The target is a type II secretion system protein from Candidatus Caldatribacterium, possibly one domain of it: MLTAAAIVVILLSQEITFHVRTINAYLREYQEEYTREGVLIEAVALLEEKGEGFVATNLPSSFAPSYAFTITSDTITLTKDREVVLRAGIRWEGKKLSVVYVENNFVRPFSQ

The starting design is a 70-residue minibinder: SLEAFIEFPKRVNKILNEIFAIQDKIVELAESGDESDLEEIAELVEEVKKKLKNQEKLRKAYAKLRKKNN

In silico complex, binder last:
Amino acid sequence: MLTAAAIVVILLSQEITFHVRTINAYLREYQEEYTREGVLIEAVALLEEKGEGFVATNLPSSFAPSYAFTITSDTITLTKDREVVLRAGIRWEGKKLSVVYVENNFVRPFSQ
Amino acid sequence: SLEAFIEFPKRVNKILNEIFAIQDKIVELAESGDESDLEEIAELVEEVKKKLKNQEKLRKAYAKLRKKNN
Repeated sequence: MLTAAAIVVILLSQEITFHVRTINAYLREYQEEYTREGVLIEAVALLEEKGEGFVATNLPSSFAPSYAFTITSDTITLTKDREVVLRAGIRWEGKKLSVVYVENNFVRPFSQ
Repeated sequence: SLEAFIEFPKRVNKILNEIFAIQDKIVELAESGDESDLEEIAELVEEVKKKLKNQEKLRKAYAKLRKKNN
């Protein structure tokens, strides 16, 4: 037979677990967003170094090896585990490279 | 520079991974349902809060660095 004190401890344990797991999921999604930014910066820097005309297909990121980037004449596309997670439009103005848009609606909602 | 921008994501990821390890311990203790573990859980929660503050400081430093390099 459970005492009132034991019931309270069980309820507290459930609340703690729920909140910790909720915060963990938020922080993991935040980590993914931050990692995508770092990989994009890496890809932009490589392209600036190589110059206009450089292309790459599924080149692994040195910063985050589970990611890869593909560079075309007008886009940088990031993949993770072979799924597209971000696409950036690029434009050259002389030797200056500009990112003109970023599309990241490929990421699935947390609950689905 | 590239090194500065890449180093900040690496440092943030390190702190987040430390937080995840602490969170795993908190869940392990909480799921045991042992009242004697509540004080240790509270200490671990405070450690997570401290590390979250450190992560936020890094985010602010990174934002300032981006402004200076524009």

The site runs along a helical stretch of the target, from about Val9 to Ala45, and includes Phe63 in a loop. The binder's first helix makes most of the starting contacts, with help from its second. Nothing here has been tested at the bench, so all structures and binding outcomes are computed.

The first candidate puts arginine in place of the binder's Gln23 and proline in place of Gln55, and the modelled interface deteriorates sharply. No reliable bound arrangement emerges. Gln23 had met the target's Val20 and hydrogen-bonded to its Asn24, a fit arginine may be too long for. Gln55 had no steady contact, but proline could disrupt the second helix.

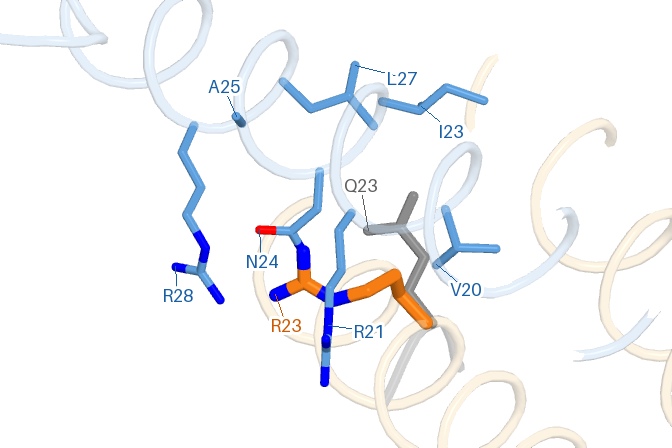
Arginine in place of Gln23, overlaid on the earlier pose near target Val20 and Asn24, with the old side chain gray, the new one orange and target residues blue. These views use one predicted model apiece and draw its polar contacts as dashes; the discussion ignores those that don't recur across predictions.

With tyrosines in place of both Val27 and Glu31, the starting design becomes far less likely to bind, by the model. Its placement turns uncertain. Val27 had rested against target Val20, and Glu31 had formed a salt bridge with target Arg21, so crowding or the lost charge could be responsible.

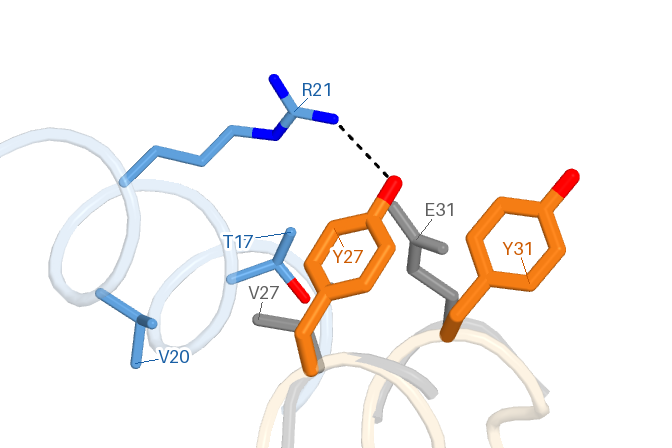
Tyrosines in place of Val27 and Glu31, beside target Thr17, Val20 and Arg21.

Next come leucine in place of Asn13 and isoleucine in place of Leu16, and the modelled interface improves greatly. Asn13 had offered a hydrogen bond to target Thr35, whereas leucine nestles among the target's Gln31, Tyr34, Thr35 and Phe63. Ile16 keeps target Leu27 and Gln31 and adds Tyr30. Burying more nonpolar surface against these rings probably outweighs the lost hydrogen bonds, which include that of Gln23. This pair of edits gives the current lead.

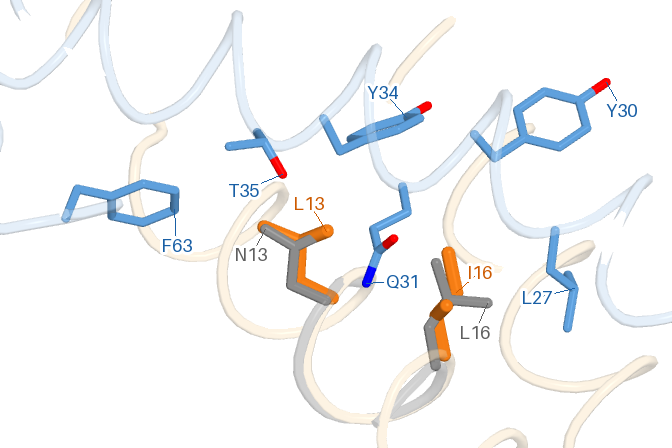
Leucine in place of Asn13 and isoleucine in place of Leu16, with the old binder overlaid on the new pose, near target Tyr30, Tyr34 and Phe63.

Leucine in place of Pro9, with asparagine in place of Gln23, makes the design more likely to bind, by the model. Proline had lain against target Glu37 and Gly38; leucine meets Glu37 and Tyr34, and should also suit a helix better. The shorter amide of Asn23 restores the hydrogen bond to target Asn24. Either may help, and both are carried forward.

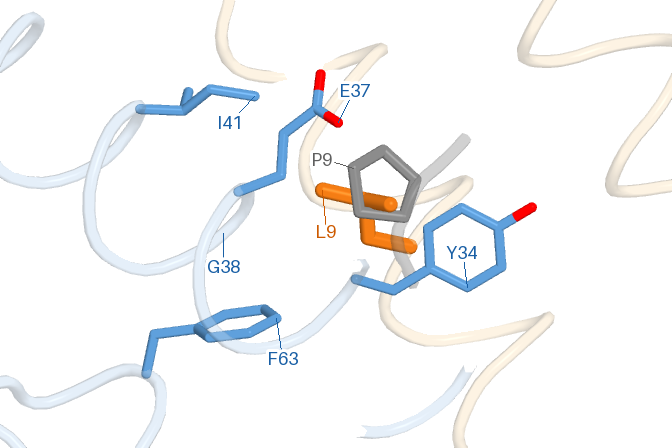
Leucine in place of Pro9, near target Tyr34, Glu37 and Gly38.

The modelled interface deteriorates with valine in place of the binder's Ile16 and tyrosine in place of Leu52. Valine, one carbon shorter, only grazes target Leu27 and Gln31, while tyrosine meets the same target residues as leucine did, Ile23 and Leu27. Looser packing at position 16 is a plausible cause, and both edits are dropped.

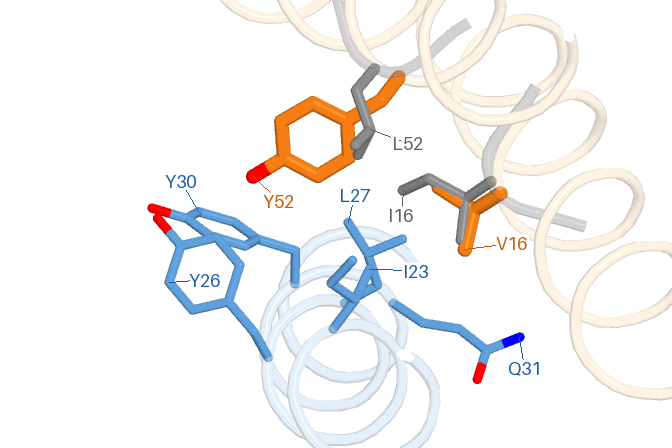
Tyrosine in place of Leu52 and valine in place of Ile16, around target Ile23, Leu27 and Gln31.

A candidate with leucine in place of Asn23 and methionine in place of Arg59 is much less likely to bind, by the model. It has no dependable docking position. Asn23 had hydrogen-bonded to target Asn24, and Arg59 to target Tyr30 and Tyr34. Neither replacement can supply those bonds, which may explain the setback.

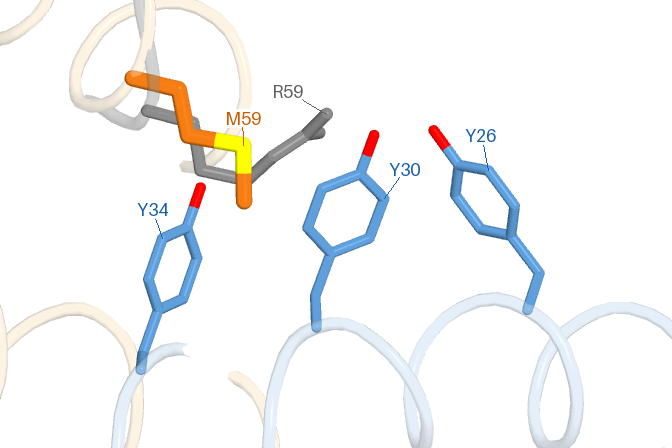
Methionine in place of Arg59, overlaid on the earlier pose by target Tyr30 and Tyr34.

When asparagine returns in place of Leu13, along with lysine in place of Asp37, the modelled interface deteriorates badly. Asparagine hydrogen-bonds to target Gln31 but gives up leucine's contacts with Tyr34 and Phe63, and the contacts at the start of the first helix rearrange. Binder position 37 has no steady partner in either form, so suspicion falls mainly on losing the leucine.

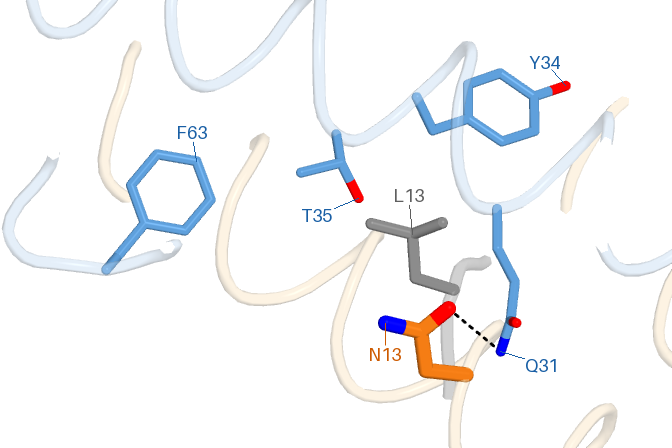
Asparagine in place of Leu13, among target Gln31, Tyr34 and Phe63.

Isoleucine in place of Val12 and phenylalanine in place of Gln55 come next, and the modelled interface improves. Position 12 stays against target Tyr34. Where Gln55 only brushed target Leu27, the new ring spans Leu27, Tyr30 and Tyr34, and the binder's Glu56 gains a hydrogen bond to target Tyr26. The added aromatic packing looks the likelier contributor, though it is not tested alone. Both edits join the current lead.

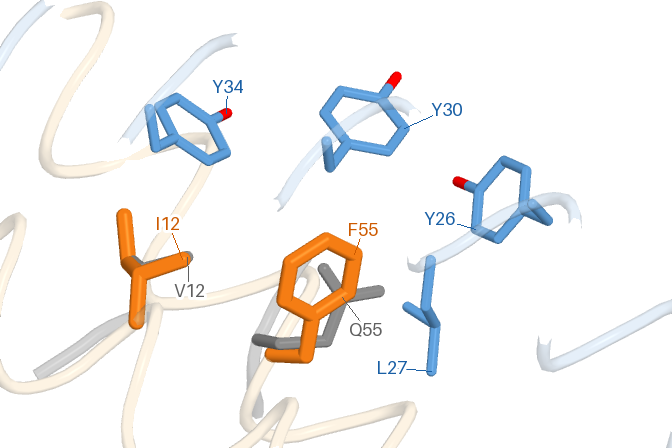
Phenylalanine in place of Gln55 and isoleucine in place of Val12, by target Leu27, Tyr30 and Tyr34.

Putting glutamine in place of the binder's Ile16 and phenylalanine in place of Arg59 leaves it far less likely to bind, by the model. The complex cannot be placed with any certainty. Glutamine would bring a polar group to the largely nonpolar patch by target Leu27 and Tyr30, and a rigid ring may fit poorly where flexible arginine lay along target Tyr30 and Tyr34.

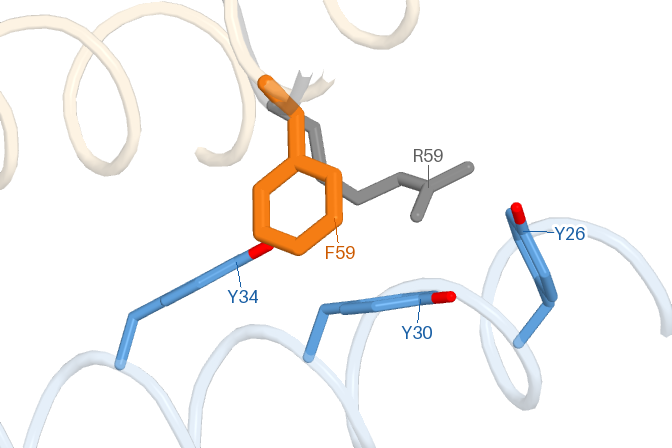
Phenylalanine in place of Arg59, overlaid on the earlier pose near target Tyr26, Tyr30 and Tyr34.

Aspartates in place of Glu31 and Glu56 leave the modelled interface about level. Position 31 trades a glancing contact with target Arg21 for one with Thr17, and Asp56 loses the hydrogen bond to target Tyr26, which seems dispensable. The current lead stands.

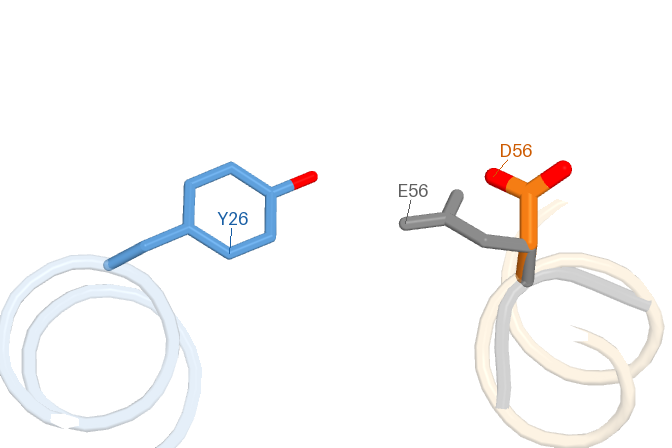
Aspartate in place of Glu56, near target Tyr26.

With leucine in place of Val27 and arginine in place of Lys67, the design is about as likely to bind, by the model. Leucine keeps target Val20 and adds Thr17, but the binder's Ala30 loses its contact and backbone hydrogen bond with target Ser13, perhaps cancelling the gain. Position 67 has no steady partner either way, and neither edit is kept.

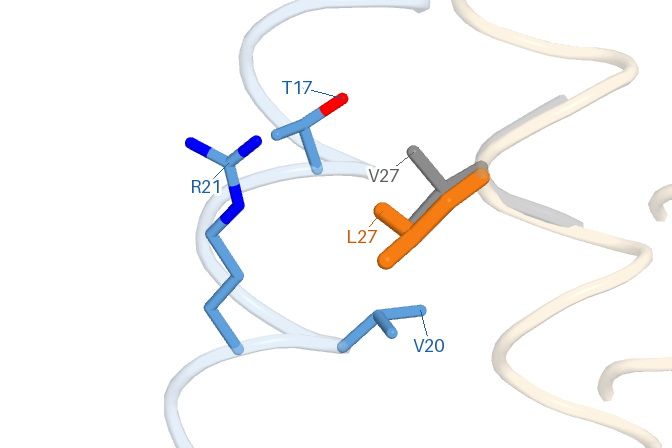
Leucine in place of Val27, beside target Thr17 and Val20.

Pairing aspartate in place of Asn17 with leucine in place of Val27 also leaves the modelled interface essentially unchanged. Aspartate, like asparagine, can accept a hydrogen bond, and the one to target Gln31 survives. Leucine makes the same trade of target Ser13 for Thr17, and the current lead stays.

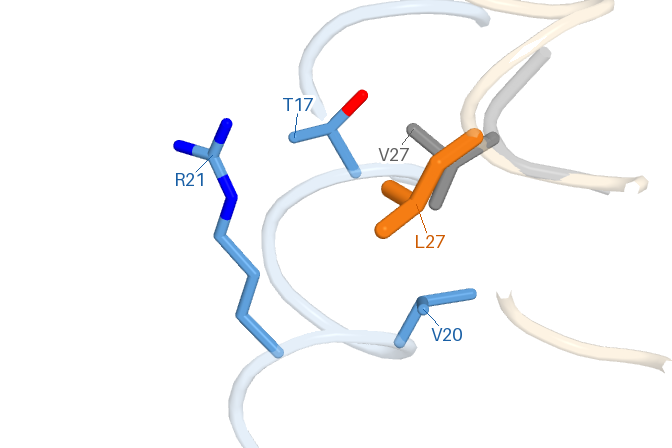
Leucine in place of Val27, with target Thr17, Val20 and Arg21.

The modelled interface holds steady with arginine in place of Phe5 and alanine in place of Lys53. Arginine preserves the contact with target Ile41 and adds a salt bridge to target Glu37, possibly too exposed to be worth much. Position 53 has no steady contact before or after. These edits are set aside.

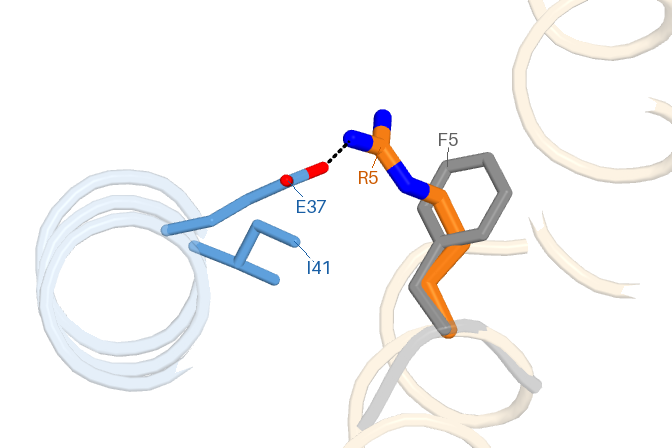
Arginine in place of Phe5, by target Glu37 and Ile41.

Leucine in place of Val27, now with glutamate in place of Lys49, makes the design no more or less likely to bind, by the model. Glu49 finds a hydrogen bond to target His19, where lysine had no steady partner, and leucine again adds target Thr17 as Ala30 loosens against Ser13. The new contacts bring no evident benefit and are not retained.

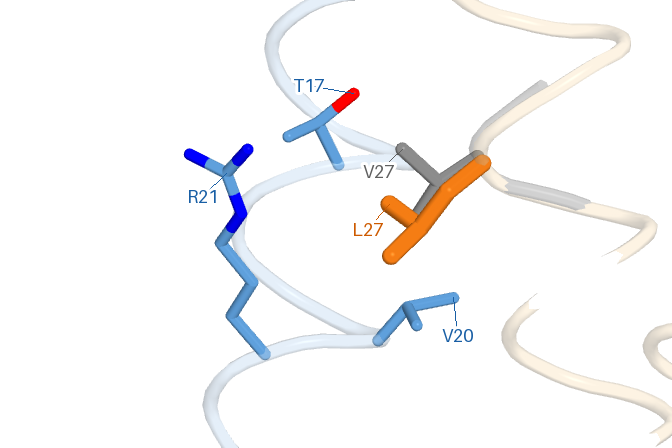
Leucine in place of Val27, facing target Thr17 and Val20.

With alanine in place of Leu52 and aspartate in place of Arg59, the modelled interface deteriorates. Alanine falls short of target Ile23 and Leu27. Aspartate hydrogen-bonds to target Tyr34 but loses arginine's packing along Tyr30 and Tyr34, and the binder's Tyr62 also leaves Tyr34. Shortening both side chains probably leaves this face underfilled, and the candidate is discarded.

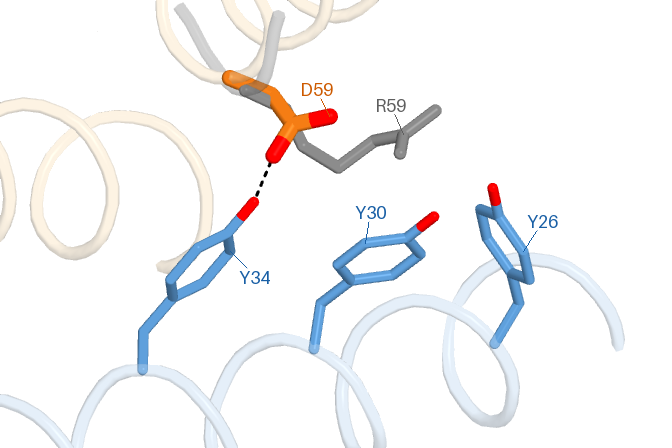
Aspartate in place of Arg59, near target Tyr30 and Tyr34.

Arginine in place of Lys10 and glutamine in place of Val45 make little difference to the modelled interface. Arginine lies against target Phe63 as lysine did, consistent with their similar aliphatic stems, and glutamine just skims target Ile16 and His19. Neither is adopted.

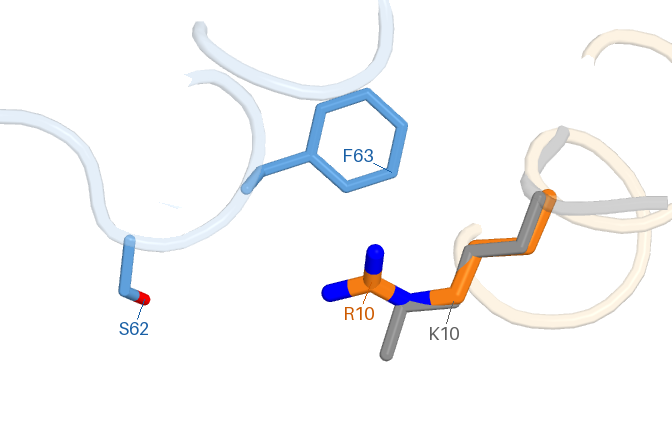
Arginine in place of Lys10, next to target Ser62 and Phe63.

The best design overall carries Leu9, Ile12, Leu13, Ile16, Asn23 and Phe55, and is far more likely to bind than the starting design, by the model: SLEAFIEFLKRILKIINEIFAINDKIVELAESGDESDLEEIAELVEEVKKKLKNFEKLRKAYAKLRKKNN

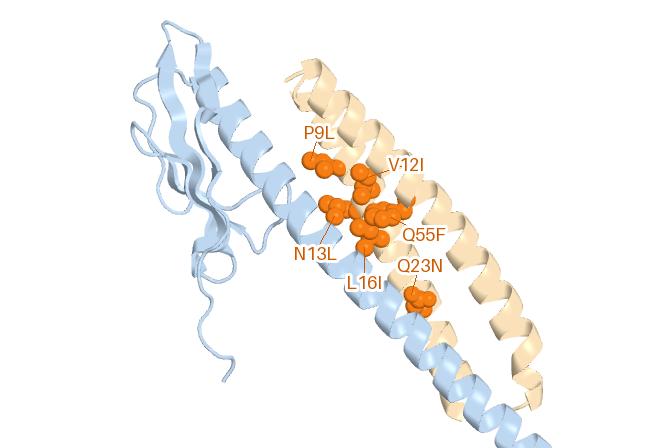
The whole final complex, with the target pale blue, the binder pale orange and side chains that differ from the start as orange spheres.

The predictions favor close nonpolar cover of the target's Leu27, Tyr30, Tyr34 and Phe63. On the binder's first helix, that means leucines at 9 and 13 and isoleucines at 12 and 16. On the second, it means leucine at 52, an aromatic ring at 55 and arginine at 59 along the two tyrosines. Around this core, the favored design has a small amide at 23 for target Asn24, a hydrogen-bonding group at 17 for target Gln31, and Tyr62 and Arg66 facing target Glu37. Valine or leucine serves at 27, and extra peripheral polar contacts bring no predicted gain.

Because the edits come in pairs, the cautions are inferences. The predictions argue against a polar residue at binder position 13, a smaller or polar one at 16, alanine at 52, arginine or leucine at 23, tyrosines at 27 and 31 together, and proline at 55. Every candidate that replaces Arg59 is also predicted to bind less well.